The target is a phospholipase from Streptomyces.

Target sequence: MHSHTTHPSTPGSVVLDIGETTAALIIHTAPEHEGLEIHVSPTHRPQQRTHAAVRPRHLADRTIHCVLIQPLPAGDYTVWKDDSTPHGTTTLTGGSVTEYQW

Starting binder sequence: SEEIIRSVLSQIESILRKKGVSEDDIRSMLSIVRSDLIKILSDVKEEGIYVYFLLKTRSGRPFIFDIRINLN

Computed backbone of the complex, before any changes:
């Protein structure tokens, strides 16, 4: 819950503290997918789903649309198009940020 | 505004110190964030935005800051 009356901003922050076995995944999308929740799961455990929504994120020189999911254990992941249809797969390396194009 | 920038920088600094990042890396990272925030805030017309920083130490240790800013 945010107060509208007492502070000009409340920064939220996400800090990736990469150990050898954890990673972050950034899924890039076109702007029309804003608000879409994208699910991923370890490829060997397709029922173990996690998700986040596509949001615009401002950089100094442009705005990107992406999903950010972290932390995730290193390993092979399925990126899902819908509940039963894979979009593709990607491998997350511990200590790294992996980018995926949706 | 300067108040928003100061608040964001203070929070990022606090997090980086808790994560054991060296003073030299913190100084360099905060310099980048300040410069980028000035540009972002001068161009944005929306009431609320998400601001994204991917920053790395000299050794390559990455930090992602995904920050919600309310601009009233």
């Amino acid at each position: 819950m945010h107060s509208h009356t007492t502070h000009p901003s409340t920064p939220g922050s996400v800090v990736l503290d990469i150990g050898e076995t954890t990673a972050a995944l950034i899924i890039h999308t076109a702007p029309e997918h804003e608000g879409l929740e994208i699910h991923v799961s370890p490829t060997h455990r397709p029922q173990q789903r996690t998700h986040a929504a596509v949001r615009p994120r401002h950089l100094a020189d442009r705005t990107i649309h992406c999903v950010l999911i972290q932390p995730l254990p290193a390993g092979d992941y399925t990126v899902w198009k819908d509940d039963s249809t894979p979009h593709g797969t990607t491998t997350l390396t511990g200590g790294s940020v992996t980018e995926y194009q949706w | 505004s300067e108040e928003i920038i100061r608040s964001v920088l203070s929070q990022i600094e606090s997090i980086l110190r808790k994560k054991g990042v060296s003073e030299d890396d913190i100084r360099s990272m905060l310099s980048i964030v300040r410069s980028d925030l000035i540009k972002i805030l001068s161009d944005v017309k929306e009431e609320g935005i998400y601001v994204y920083f991917l920053l790395k130490t000299r050794s390559g240790r990455p930090f992602i800051f995904d920050i919600r800013i309310n601009l009233n």

All structures, and all gains, losses and neutral effects described here, are computed estimates rather than measurements.

## Mutant 1: Y50I, D66G, N70D

The starting binder is the initial reference. Its Y50 (strand 1) hydrogen-bonds to target R55 and H58. On binder strand 2, D66 forms salt bridges with target R55 and R57, and N70 grazes target P8, S9 and T10.

Together, the mutations are predicted to weaken binding, and they are dropped. The mutant cannot be placed reliably on the target. Glycine removes a complementary charge and generally destabilizes strands, which may contribute, but the three effects cannot be separated.

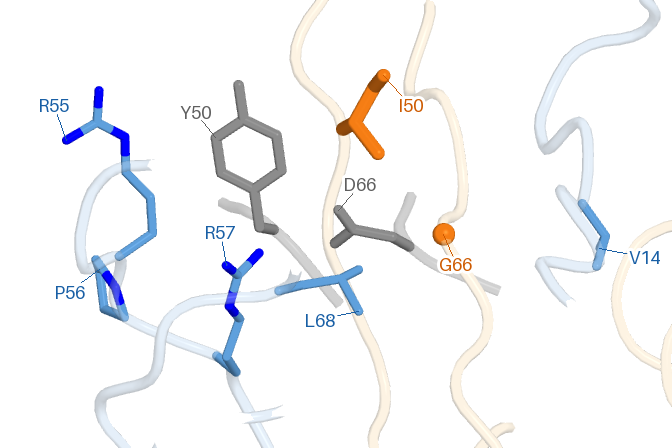
Binder D66G and Y50I near target R55, R57 and L68, with old side chains in gray, new ones in orange and target residues in blue. In every panel, a dashed line is a polar contact in that particular model; the description keeps to bonds found in a majority of the models.

## Mutant 2: K19L, Y50F, I69R

Binder K19 (helix 1) pairs with target D17, binder Y50 lies against and hydrogen-bonds to target R55, and binder I69 (strand 2) has no consistent partner.

The result is a predicted loss, so the reference stands. No dependable bound arrangement emerges. The mutations remove a salt-bridging charge and a hydroxyl while replacing a hydrophobic strand residue with a charged one, and any of these could matter.

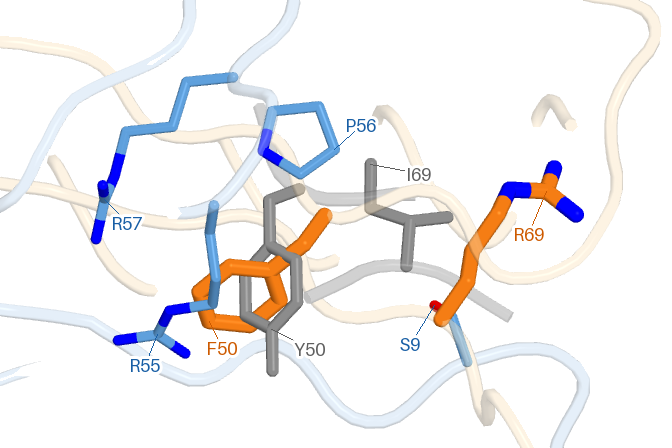
Binder Y50F and I69R, overlaid on the reference pose, near target S9, R55 and R57.

## Mutant 3: G48R, Y50I, D66R

Binder G48 (strand 1) makes no lasting target contact, whereas Y50 engages target R55 and H58, and D66 pairs with target R55 and R57.

This set is predicted to weaken binding and is discarded. Its position on the target is uncertain. Repulsion between the new binder R66 and the target arginines is a plausible cause, although D66R is not tested alone.

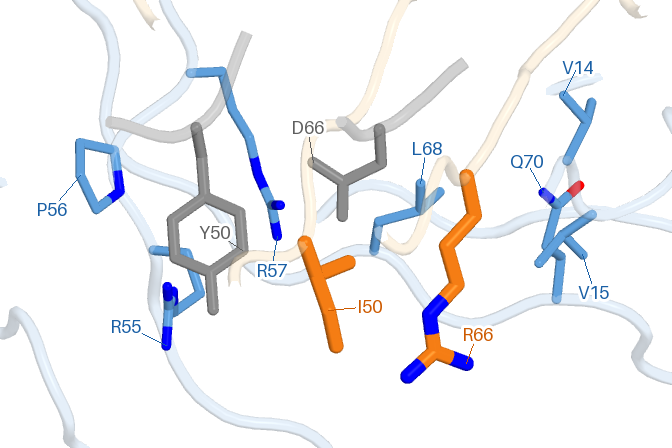
Binder D66R and Y50I with target R55, R57, L68 and Q70.

## Mutant 4: N72L

N72, the binder's last residue, sits in a loop without a stable target contact.

Predicted binding is essentially unchanged, and N72 stays. Leucine finds no partner either, suggesting that added hydrophobicity has little to act on here. Elsewhere, binder P62 loses contact with target V97 at no evident cost.

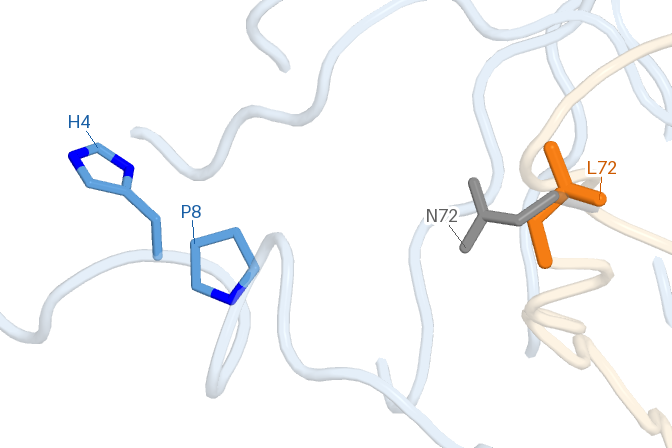
Binder N72L with target H4 and P8.

## Mutant 5: N70T

Binder N70, late in strand 2, only skims target loop residues P8, S9 and T10.

The mutation is predicted to be neutral and is not adopted. Threonine brushes target S9, and binder P62 again separates from target V97. Position 70 appears too peripheral for an exchange of small polar residues to matter.

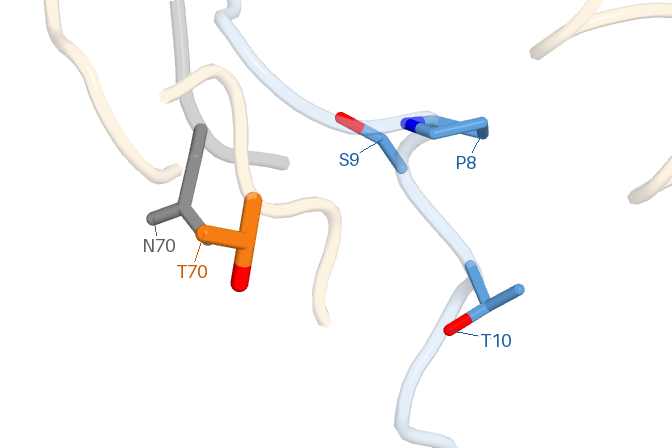
Binder N70T beside target P8, S9 and T10.

## Mutant 6: K19R

In the reference, binder K19 reaches from helix 1 to form a salt bridge with target D17.

Neither a gain nor a loss is predicted, so lysine remains. Arginine keeps the salt bridge and also rests against target D17. Either positive side chain seems to serve.

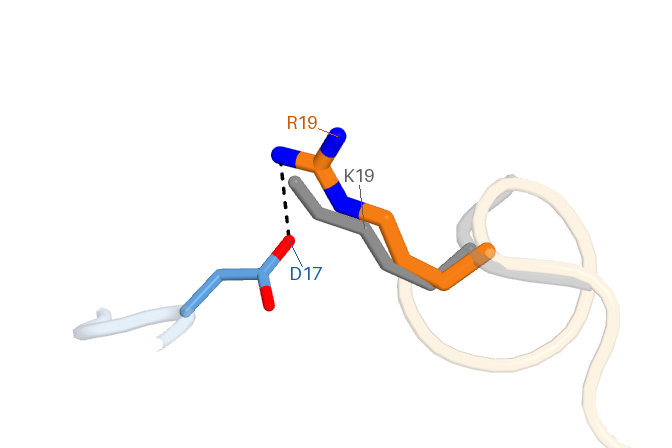
Binder K19R and target D17, with the reference binder overlaid on the mutant's pose.

## Mutant 7: I64V

Binder I64, on strand 2, sits against the hydrophobic target residues L68 and V97.

Valine leaves predicted binding about level, and the reference is retained. The shorter side chain touches target L16 and L68 but no longer V97. Both residues are nonpolar, β-branched and suited to strands, which probably explains the tolerance.

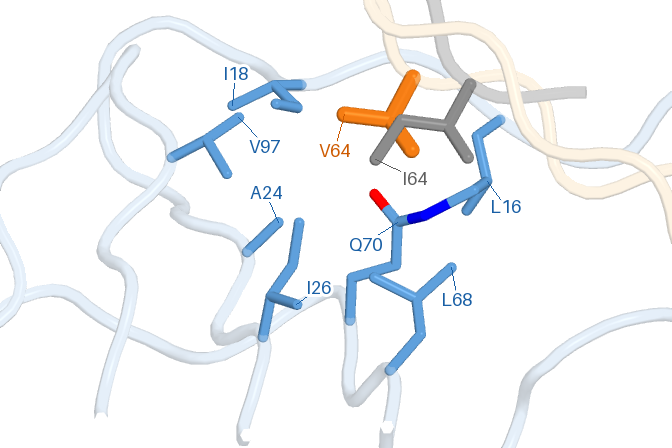
Binder I64V among target L16, I26, L68 and V97.

## Mutant 8: I4M

Near the start of helix 1, binder I4 makes only glancing contact with target P8.

No appreciable change in binding is predicted, and I4 is kept. Methionine makes an equally marginal contact with target S9, so its extra reach apparently buries little additional surface.

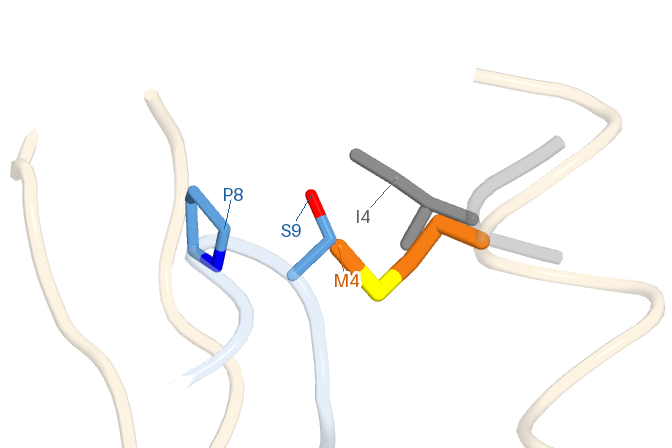
Binder I4M near target P8 and S9.

## Mutant 9: K39R

Binder K39, on helix 2, lightly touches target loop residue A60.

The predicted effect is neutral, leaving the reference as it is. Arginine touches target A60 just as lightly, consistent with a swap that preserves charge and gains no partner.

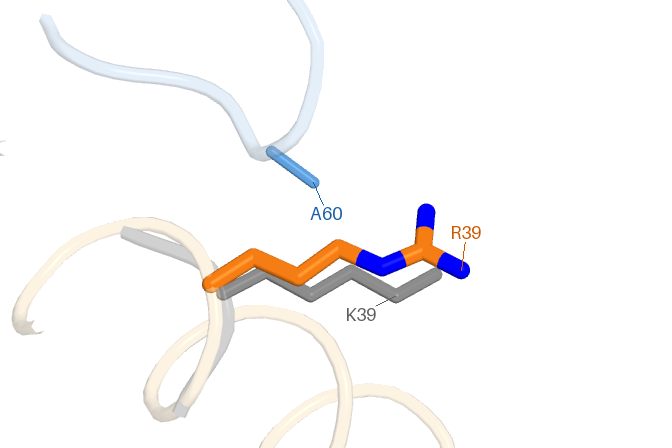
Binder K39R beside target A60.

## Mutant 10: I40W, F63K, I64V

Binder I40 (helix 2) nestles against target H58, L59 and A60. On binder strand 2, F63 lacks a regular target contact, while I64 meets target L68 and V97.

A loss is predicted, and the mutant is set aside without a trustworthy model of its complex. Because I64V alone is neutral, suspicion falls on the other mutations. Tryptophan may crowd the target, or lysine may disturb the binder's own hydrophobic packing.

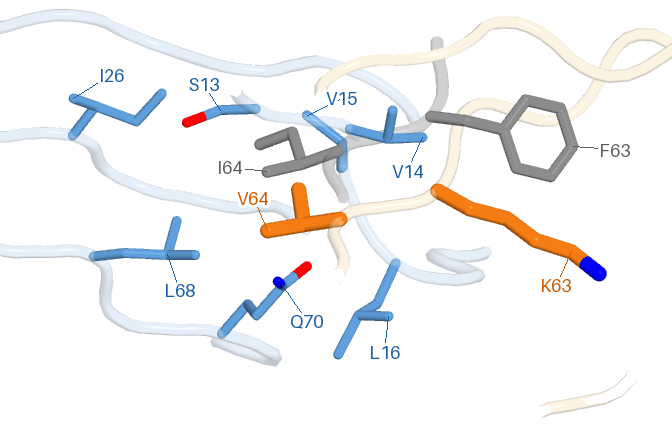
Binder I64V and F63K with target V14, V15, L16 and L68.

## Mutant 11: Y52E

Binder Y52, on strand 1, lays its side chain against target R57 and L59, while its backbone hydrogen-bonds to that of target H58.

Glutamate is predicted to weaken binding and is rejected. No well-defined complex results. Although target R57 offers an opposite charge, the site may be too nonpolar to compensate for stripping water from a carboxylate.

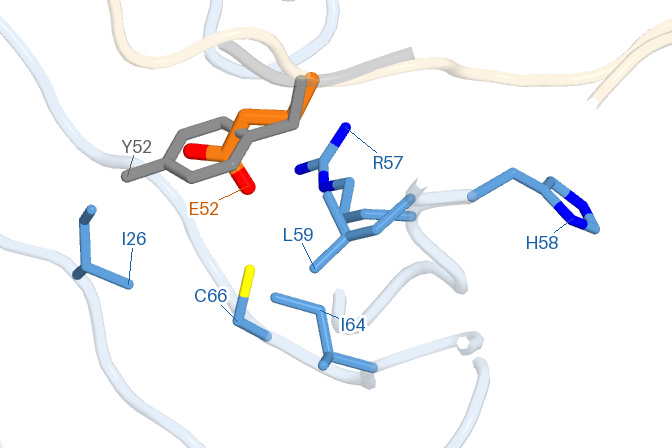
Binder Y52E with target I26, R57, H58 and L59.

## Mutant 12: Y52L

Leucine replaces the same binder tyrosine, which contacts target R57 and L59 and pairs through its backbone with target H58.

The mutation is predicted to strengthen binding greatly, and this mutant becomes the reference. Binder L52 keeps the backbone bond and the contact with target R57, though not with L59, and binder P62 loses target V97. These contacts do not explain the gain. One possibility, consistent with the glutamate result, is that the site prefers a compact nonpolar side chain to a charged or bulky aromatic one.

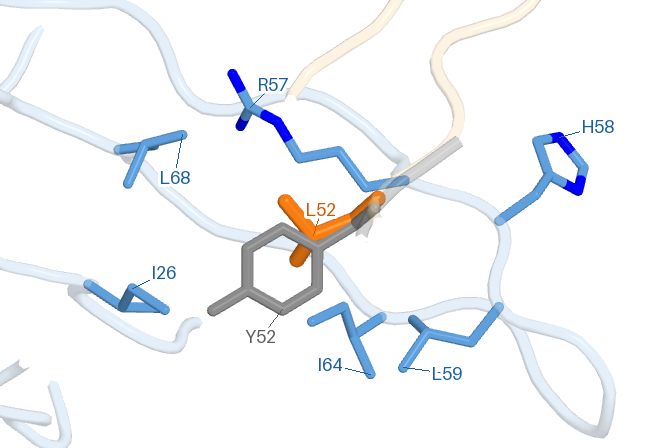
Binder Y52L with target I26, R57, H58, L59 and L68.

## Mutant 13: I40L, E46K, R61K

Binder I40 rests on target H58, L59 and A60. Binder E46, in a loop, grazes target H58, and binder R61, on strand 2, grazes target L16.

The combination gives a large predicted loss and is not kept. Binder L40 retains only target H58, and neither lysine has a steady partner. The binder shifts: its I4, Q11 and L52 now meet target P11, V14 and L59, respectively, while its I64 leaves target L68. Altered branching at position 40 may unseat helix 2, but the accompanying mutations prevent a firm assignment.

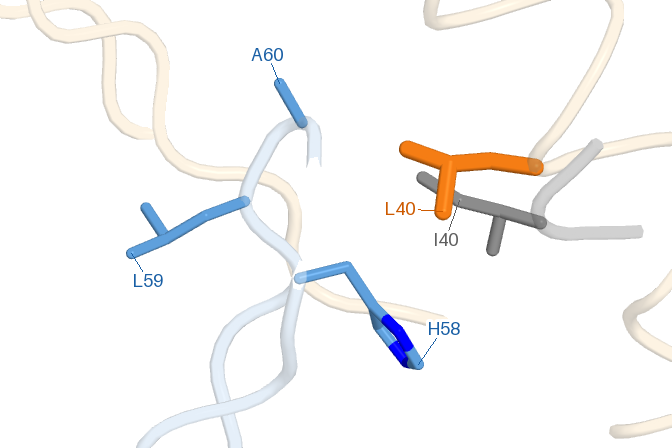
Binder I40L beside target H58, L59 and A60.

## Mutant 14: K39W, I67L, I69Y

In the current reference, binder K39 just reaches target A60. On binder strand 2, I67 lies against target P11 and I69 skims target P8.

Binding is predicted to weaken sharply, so the reference holds. Binder W39 and L67 make only faint contact with target A60 and S13, respectively, and binder Y69 takes over the contact with target P11. Losing two β-branched residues may compromise the strand, although the contacts alone do not account for so large an effect.

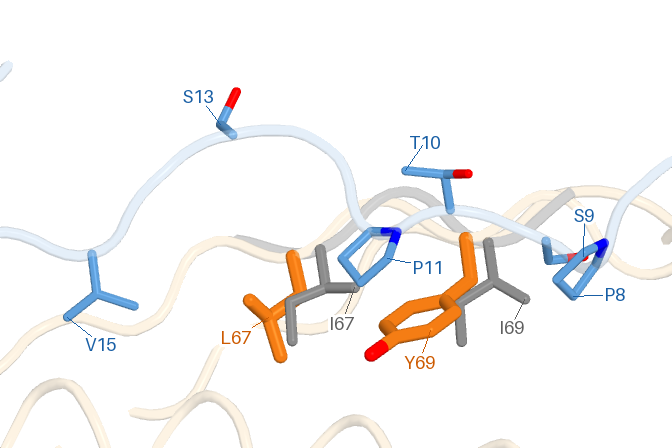
Binder I67L and I69Y near target P8, P11 and S13.

## Mutant 15: D43R, G48R, R61K

Neither binder D43 (helix 2) nor G48 (strand 1) consistently touches the target, and binder R61 only brushes target L16.

This mutant shows a predicted gain and becomes the reference, carrying all three mutations forward. Binder R43 hydrogen-bonds to the backbone of target L59, A60 and R62, bonds to target T63, and lies along target R62. Binder R48 and K61 have no stable partners, while binder P62 regains target V97.

Arginine's length and multiple hydrogen-bond donors suit a turn with exposed carbonyls. D43R is therefore a plausible source of the gain, but no mutant isolates it.

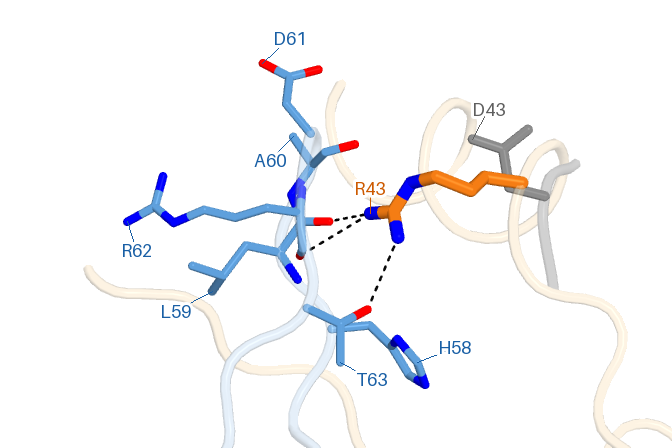
Binder D43R with target L59, A60, D61, R62 and T63.

## Mutant 16: I15V, R43Y, P62W

Binder I15 (helix 1) has no persistent contact in this reference. Binder R43 hydrogen-bonds across the target's L59–T63 turn, and binder P62 (strand 2) touches target G95 and V97.

The mutations are predicted to weaken binding and are dropped. The new valine meets target V15, and the tryptophan meets target I18 and V97. The tyrosine contacts target H58 and bonds to the backbone of target L59 and R62, but the bonds to A60 and T63 disappear. Binder L54 and F63 gain target I26 and D17, respectively, while binder I64 loses target L68. The added contacts may fail to offset a thinner hydrogen-bond network, though individual effects remain unresolved.

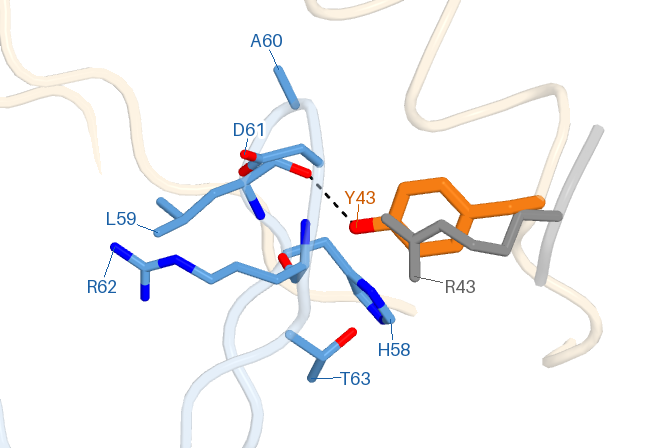
Binder R43Y with target H58, L59, A60, R62 and T63.

## Mutant 17: Y50I

Binder Y50 leans on and hydrogen-bonds to target R55, and its backbone pairs with that of target H58.

Isoleucine is predicted to strengthen binding and enters the reference. It gives up the hydrogen bond to target R55, keeps the backbone pairing, and contacts both target R55 and R57. Binder P62 and D66 lose close packing with target V97 and R57, respectively.

A β-branched residue may steady the paired strand while covering the arginines' aliphatic stems. Y50I also appears in mutants 1 and 3, whose predicted losses thus probably reflect the accompanying mutations or the earlier background.

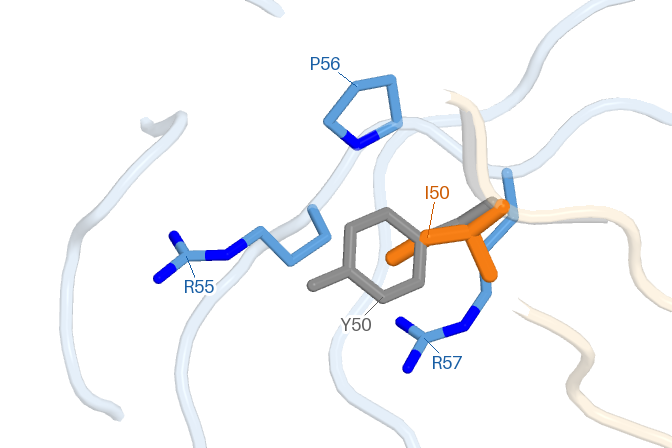
Binder Y50I beside target R55, P56 and R57.

## The resulting design and the target's preferences

The highest-ranked design is mutant 17, which carries D43R, G48R, Y50I, Y52L and R61K. It shows a large predicted gain over the start, and its interface is modelled with confidence.

Final binder sequence: SEEIIRSVLSQIESILRKKGVSEDDIRSMLSIVRSDLIKILSRVKEERIIVLFLLKTRSGKPFIFDIRINLN

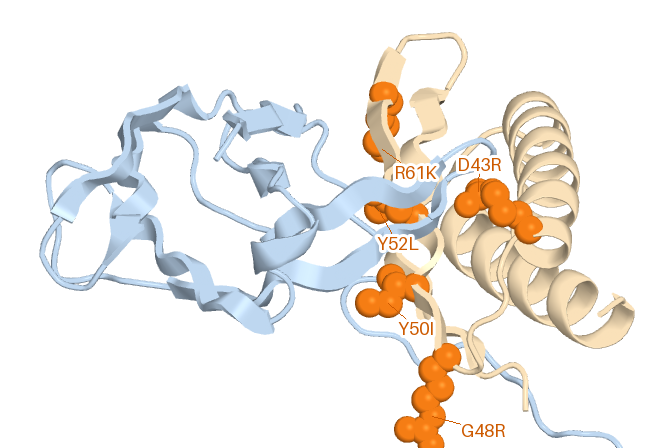
The whole final complex, with the target in pale blue, the binder in pale orange and side chains that differ from the start as orange spheres.

The predictions favor a binder that pairs its backbone with the target in two places: positions 50 and 52 with target H58, and position 64 with target V15. Aliphatic side chains suit these positions. Isoleucine at 50 covers target R55 and R57, and leucine at 52 meets target R57 and L59 in the final model; each outranks tyrosine. At 64, facing target L68, isoleucine and valine perform alike. Binder L54 adds nonpolar contact with target I26, as binder I15 and F65 do with target V14.

Around this core, the favored design keeps isoleucine at 40 against target H58–A60, arginine at 43 bonding to the target's L59–T63 turn, and aspartate at 66 opposite target R57. These preferences are less certain because they rest on combined mutations. The single substitutions tried at binder positions 4, 19, 39, 70 and 72 make little predicted difference.

The predictions argue against glutamate at binder position 52 and, more tentatively, against removing the negative charge at 66, reshaping I40, exchanging R43 for tyrosine, or placing positive charges at hydrophobic strand positions 63 and 69. Overall, they favor compact nonpolar side chains and well-placed polar partners over added bulk.